# Minibinder variants against a Bosea metallophosphoesterase

Target, a metallophosphoesterase from Bosea: MSKIWFTADTHFMHANVIKYCKRPFASADDMDAHMIEAWNAVVGKNDLVFHLGDFAISRDPRTVRRIFSQLNGSKHLTPGNHDAAATLALPWAKTDQIQFKTVDGLQIVMSHYAMRVWPGQHYGAIQLYGHSHGNLAATRNSIDVGVDCWGFAPVSIEDIRLRLAEAAEPAIEEPRGGLTVR

Starting binder: RFRFEVLYLRNRTRVRDPSFRVTEVRPSGDGSFDVTLANGVVVRFDLERALRRKVLLHPFQYGDGVYRLRAERV

This is the structural model for those sequences.
Amino acid sequence: MSKIWFTADTHFMHANVIKYCKRPFASADDMDAHMIEAWNAVVGKNDLVFHLGDFAISRDPRTVRRIFSQLNGSKHLTPGNHDAAATLALPWAKTDQIQFKTVDGLQIVMSHYAMRVWPGQHYGAIQLYGHSHGNLAATRNSIDVGVDCWGFAPVSIEDIRLRLAEAAEPAIEEPRGGLTVR
Amino acid sequence: RFRFEVLYLRNRTRVRDPSFRVTEVRPSGDGSFDVTLANGVVVRFDLERALRRKVLLHPFQYGDGVYRLRAERV
């Protein structure tokens, strides 16, 4: 059976992100090589991957396509603030500013930026986000799936569920005025 | 139980320098464990991911080089 993976903020070819996020790489080439290998070590050719944005810094279509073509899986994009035209033009299976998926009865809402309120939140939907590079702590229903939080590899829903269950911060609840069904 | 090895990132060959030998494996108390190398590098693994995967790769930098610690569950 095909599997579903989540990631964000790979920032391929982005030398400055290494310094900004204290990534353990000597160069962008070293970082890119590691992330391609780590991706392909878990993602099968028939798997789905949701990338929640900030794929690559380069604006050169040839260089971004070269990286993209090495990555296994059917790739879905939720664009981030650094995703230029060259990235948006890659053969993503789908691109949308907010995406939704249900996995084993769990409703998942995906956005590059973390939301305060999201669809289905009141009924147990979780949100996955990027952008924050590990600076926005997970809660019981909201978590950063970016590479900085997950050893520079895509993450499974099983890994996400385990980390959500251990989060120190309580679930983000819809503000007063919503009906809660218990 | 895990078996560890250190690889060069670029060519994936095993690092044979004894300063990269694993000297200690210790739980951290926050759902992770630390692997310490003879050269002082500490690599932290998420325990639940490590228990659910056959192999994990974790990058690290030492001096001018980039390496990975490969953890294989046995």

All structures and binding effects are computed, not measured, and may be mistaken.

## 1. Position 48

The binder receives valine in place of Glu48, a helix residue that rests against target Leu162 near the like-charged Glu166. The mutation lowers predicted affinity and is dropped. No reliable binding mode emerges; valine may be too short to cover Leu162.

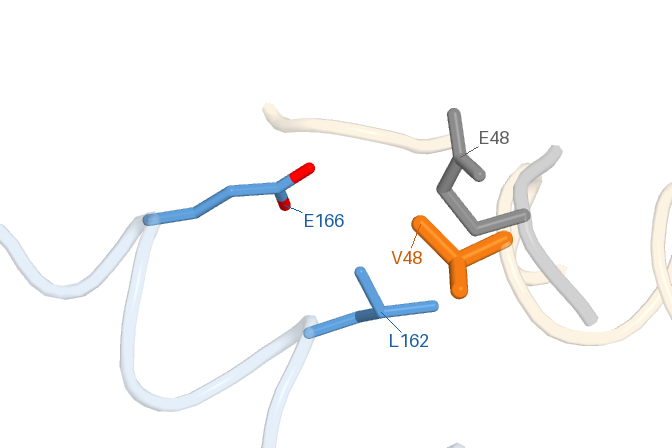
Valine in place of Glu48 near target Leu162 and Glu166, with the old side chain gray, the new one orange and target residues blue. Dashes in these pictures mark polar contacts in a single prediction; the discussion ignores those that don't recur across predictions.

## 2. Positions 9, 10, 49 and 59

Valine replaces Leu9, glutamine replaces Arg10, and methionines replace Arg49 and Pro59. The arginines form salt bridges with target Asp30 and Asp159, respectively; Leu9 contacts target Asp30 and His34, and Pro59 meets target Pro24, Phe25, His34 and Phe152. Swapped into the parent, these mutations severely impair modelled binding and are discarded. The complex is unresolved, and no single mutation can be blamed.

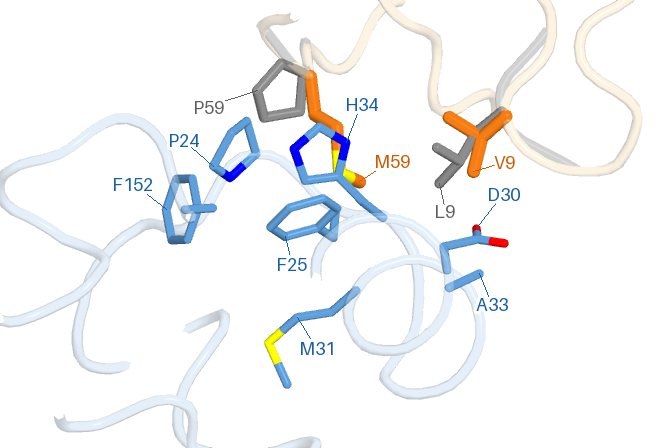
Methionine at 59 and valine at 9, overlaid on the parent's pose, near target Phe25, Asp30, His34 and Phe152.

## 3. Position 66

This variant has serine in place of Val66, a strand residue touching target Phe25, Ala26 and Asp30. It is predicted to bind better and becomes the parent. Ser66 hydrogen-bonds to target Asp30 and the Ala26 backbone, suggesting that a small hydroxyl suits this polar spot.

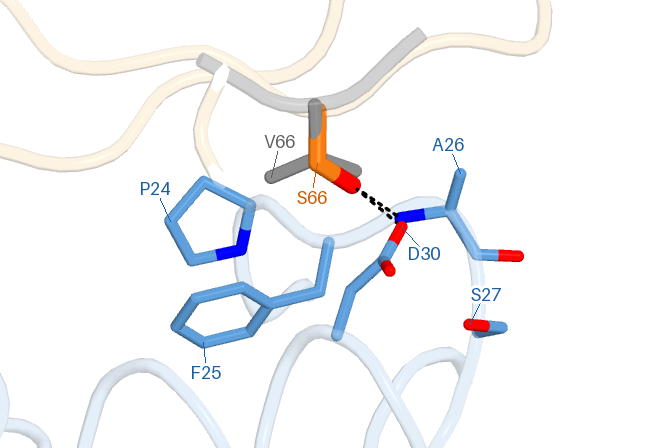
Serine in place of Val66, with target Phe25, Ala26 and Asp30.

## 4. Position 48

Glutamine replaces Glu48, which lies against target Leu162 and close to Glu166. The variant is expected to be better able to bind and is carried forward. Gln48 retains the Leu162 contact. It probably relieves charge repulsion while keeping the reach that valine lacks.

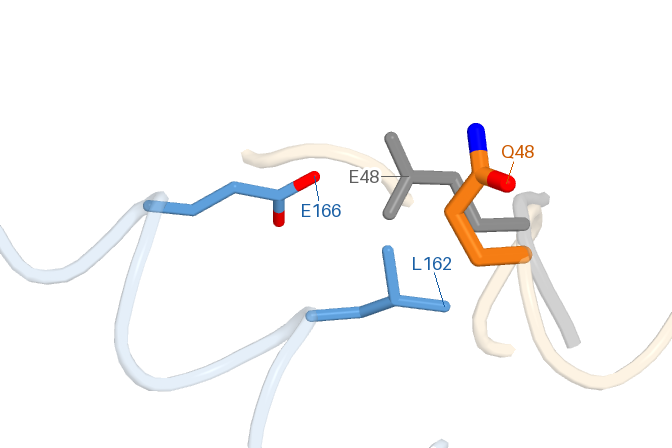
Glutamine in place of Glu48, beside target Leu162 and Glu166.

## 5. Positions 48 and 66

Phenylalanine replaces Gln48, which touches target Leu162, and asparagine replaces Ser66, hydrogen-bonded to target Ala26 and Asp30. In predicted binding, this is a large step backward, and the parent stands. No dependable pose is found. Either larger side chain might crowd its site.

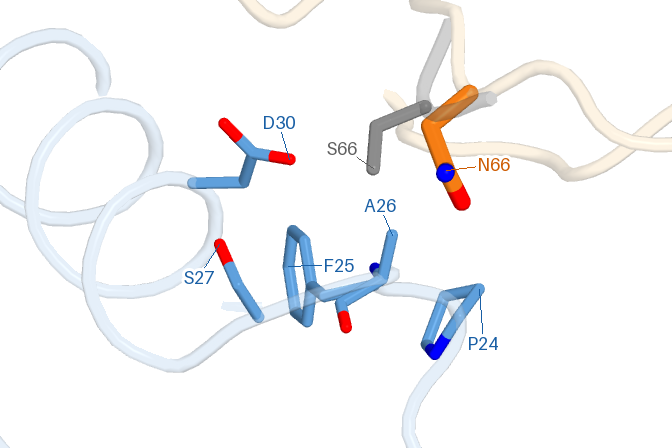
Asparagine in place of Ser66, near target Ala26, Ser27 and Asp30.

## 6. Positions 49 and 61

The variant has leucine in place of Arg49 and methionine in place of Gln61. Helical Arg49 pairs with target Asp159, lies against Trp150 and hydrogen-bonds to its backbone; Gln61, on a strand, contacts target Pro24, Phe25 and Ala26. The mutations raise predicted affinity, and both are kept.

Leu49 touches Asp159 without a salt bridge, Met61 keeps the same neighbors, and binder Arg52 gains a hydrogen bond to target Ser156. Methionine may better match its nonpolar surroundings, while binder Arg52 and Arg53 still balance Asp159, but neither mutation is tested alone.

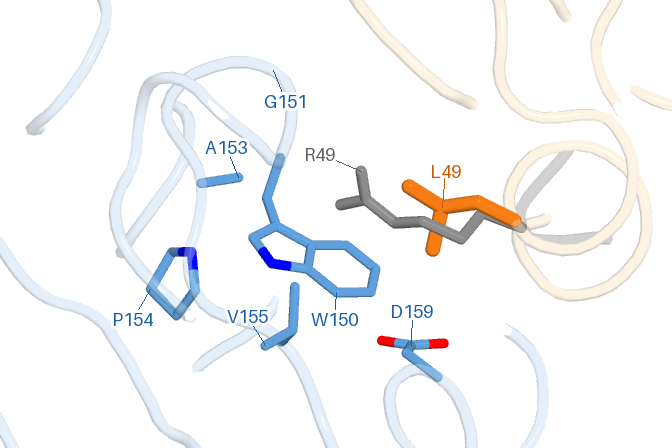
Leucine in place of Arg49, near target Trp150, Pro154 and Asp159.

## 7. Positions 52, 53, 57 and 60

Glutamine replaces Arg52, glycine Arg53, serine Leu57 and isoleucine Phe60. Both arginines pair with target Asp159, and Arg52 also contacts Ser156, Glu158 and Leu162. Leu57 grazes target His34, Glu37 and Gly151, and Phe60 brushes target Pro24. Together the mutations greatly weaken computed binding and are rejected. The binder cannot be placed reliably, plausibly because Asp159 loses its remaining charged partners.

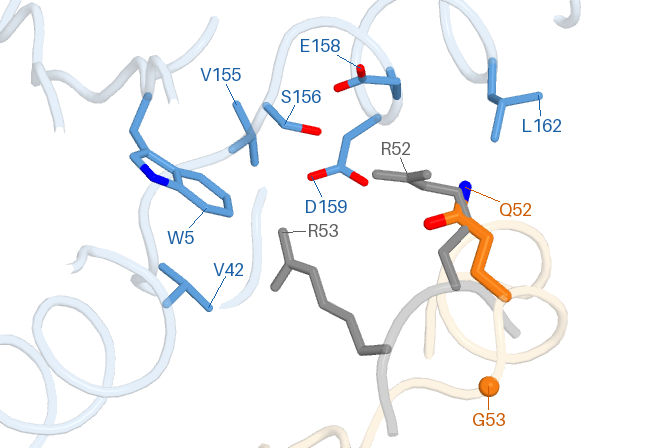
Glutamine at 52 and glycine at 53, overlaid on the parent's pose, with target Ser156, Glu158, Asp159 and Leu162.

## 8. Positions 60 and 64

Tyrosine replaces Phe60 and serine replaces the loop residue Asp64, which only skim target Pro24 and Ala26, respectively. The model rates this a poorer binder, so the parent is retained. Both contacts stay marginal, and binder Arg53 now meets target Val42. These contacts do not explain the decline.

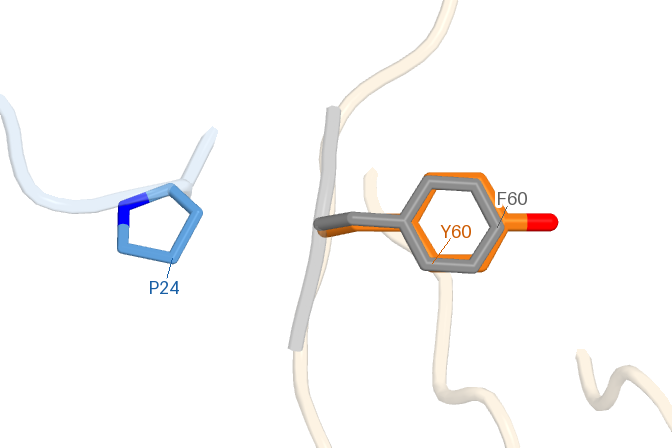
Tyrosine in place of Phe60, beside target Pro24.

## 9. Position 48

This variant has isoleucine in place of Gln48, which contacts target Leu162. It is predicted to be about as able to bind as the parent and is not adopted. Ile48 reaches both Leu162 and Arg163 of the target, and binder Arg53 hydrogen-bonds to the target's Pro154 backbone. The site apparently accepts a medium-sized neutral residue, polar or not.

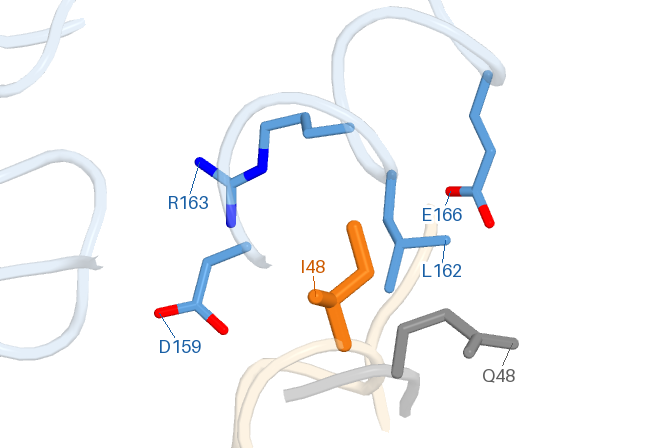
Isoleucine in place of Gln48, with target Asp159, Leu162, Arg163 and Glu166.

## 10. Position 68

Tyrosine replaces Arg68, a strand residue that contacts target His34 and forms a salt bridge with Glu37. For modelled binding this is a step backward, and arginine stays. Tyr68 hydrogen-bonds to His34 but cannot supply the charge pairing, a likely cause. Elsewhere, binder Arg53 gains hydrogen bonds to the target backbone, while binder Asp46 loses its salt bridge with target Arg163.

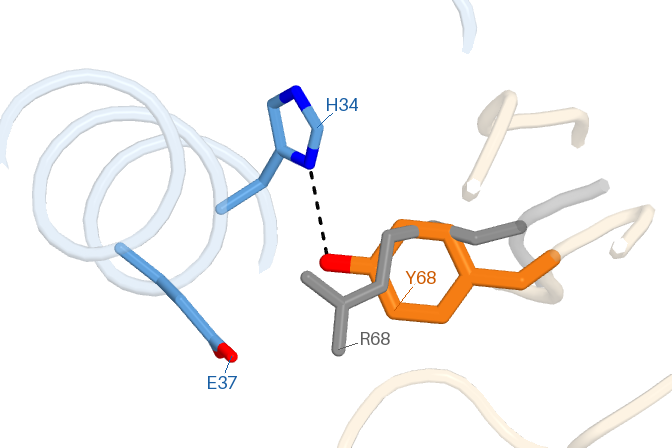
Tyrosine in place of Arg68, near target His34 and Glu37.

## 11. Positions 46 and 57

Two strand residues change: asparagine replaces Asp46, the partner of target Arg163, and lysine replaces Leu57, loosely touching target His34, Glu37 and Gly151. The mutations sharply lower predicted affinity and are dropped. No credible complex results. The lost charge pair or the added lysine could be responsible.

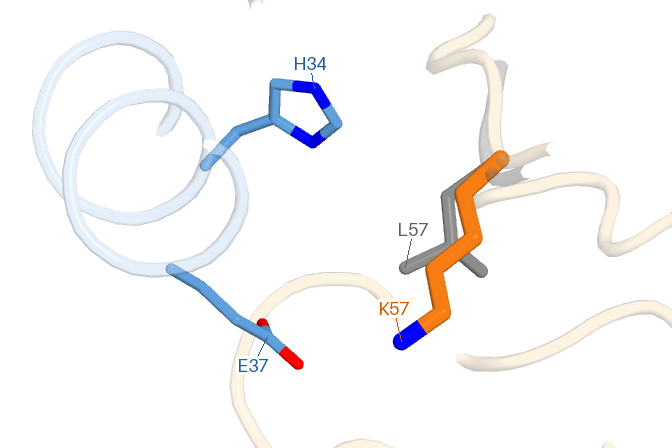
Lysine in place of Leu57, near target His34 and Glu37.

## 12. Positions 16, 33, 48 and 64

Threonine replaces Arg16, leucine Phe33, isoleucine Gln48 and glycine Asp64. Binder Arg16 and Phe33 make no persistent target contact, Gln48 touches target Leu162, and Asp64 grazes target Ala26. Introduced into the parent, the set boosts predicted binding and is carried forward.

Ile48 spans target Asp159, Leu162 and Arg163, while the other new residues have no lasting contact. Binder Arg10 reaches target Asp29, and binder Ser66 loses its hydrogen bond to target Ala26. Since isoleucine alone is about neutral, the gain probably involves the other mutations, perhaps through the binder's conformation.

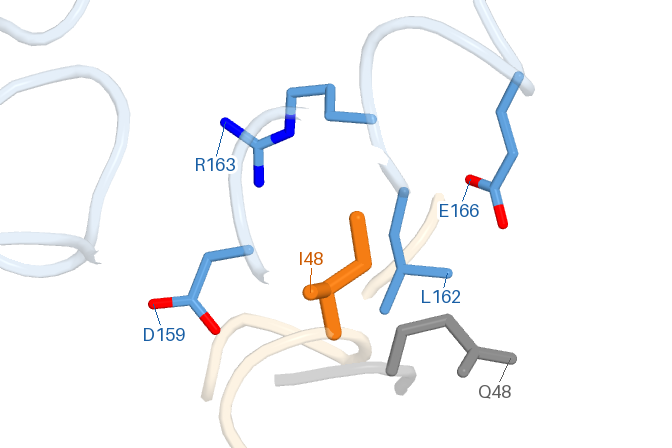
Isoleucine in place of Gln48, among target Asp159, Leu162 and Arg163.

## 13. Positions 9 and 68

Isoleucine replaces Leu9, a loop residue against target Phe25 and Asp30, and leucine replaces Arg68, which bonds with target His34 and Glu37. This is predicted to be a far poorer binder and is discarded. Ile9 keeps its neighbors and adds target His34; Leu68 touches His34 but loses the hydrogen bond and salt bridge. As with tyrosine, the missing charge is suspect, although Ile9 may contribute.

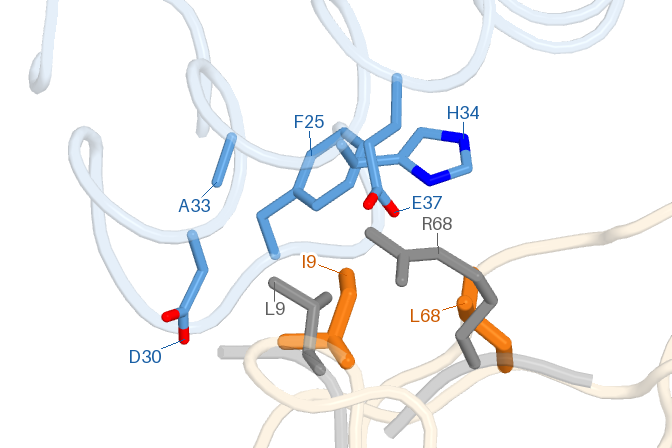
Isoleucine at 9 and leucine at 68, with target Phe25, Asp30, His34 and Glu37.

## 14. Positions 10 and 48

Lysine replaces Arg10, which contacts target Asp29 and pairs with Asp30, and tyrosine replaces Ile48, seated against target Asp159, Leu162 and Arg163. The variant is expected to be less able to bind and is not kept. Lys10 preserves only the salt bridge, while Tyr48 leaves isoleucine's site to hydrogen-bond with target Glu166. Either loss of packing could account for the decline.

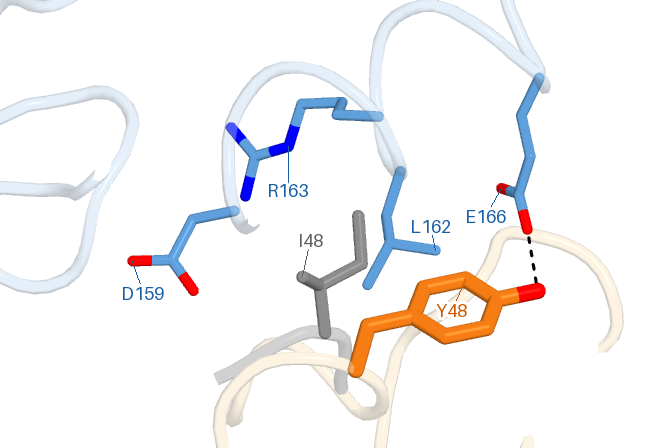
Tyrosine in place of Ile48, with target Leu162, Arg163 and Glu166.

## 15. Position 49

The binder receives histidine in place of Leu49, which lies against target Trp150 and Asp159. In computed binding this is a major setback, and leucine stays. His49 touches the same residues, but binder Ile48 loses contact with target Asp159 and Arg163. A rigid ring may fit less well than leucine or flexible arginine, though the contacts explain the large drop only partly.

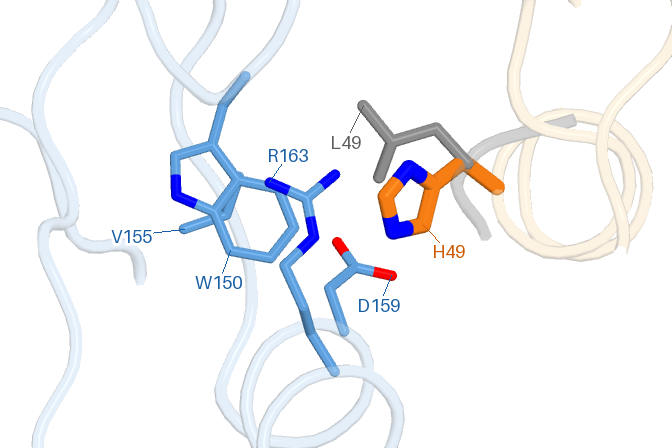
Histidine in place of Leu49, near target Trp150 and Asp159.

## Final design and target preferences

The best design is variant 12, predicted to bind far better than the start. It carries Thr16, Leu33, Ile48, Leu49, Met61, Gly64 and Ser66.

Final binder: RFRFEVLYLRNRTRVTDPSFRVTEVRPSGDGSLDVTLANGVVVRFDLILALRRKVLLHPFMYGGGSYRLRAERV

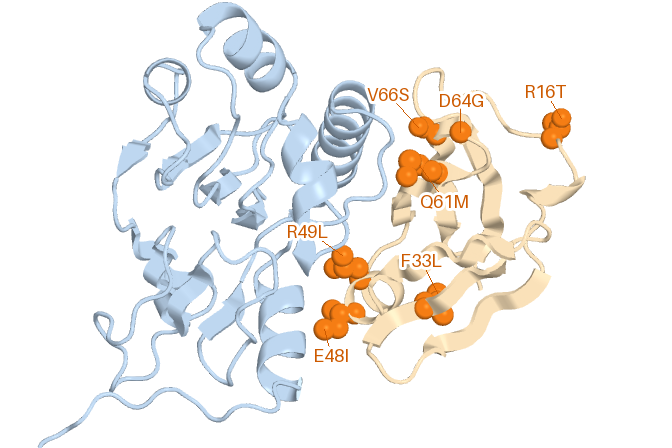
The final complex, with the target pale blue, the binder pale orange and side chains that differ from the start as orange spheres.

The predictions favor complementary charges on this largely acidic surface: binder Arg10 for target Asp30, Arg12 and Arg68 for Glu37, and Arg52 and Arg53 for Asp159, with binder Asp46 opposite target Arg163. Of these, only Arg68 is tested alone.

Binder Leu9, Pro59 and Met61 provide nonpolar cover around target Phe25, and a small hydroxyl at binder position 66 suits target Asp30. On the binder's helix, the models favor isoleucine or glutamine at 48, against target Leu162, and leucine at 49, against target Trp150.

They argue against glutamate or valine at 48, histidine at 49 and uncharged replacements at 68. Aromatics at 48 and removal of the charges at 46, 52 and 53 also look unfavorable, although these appear only alongside other mutations.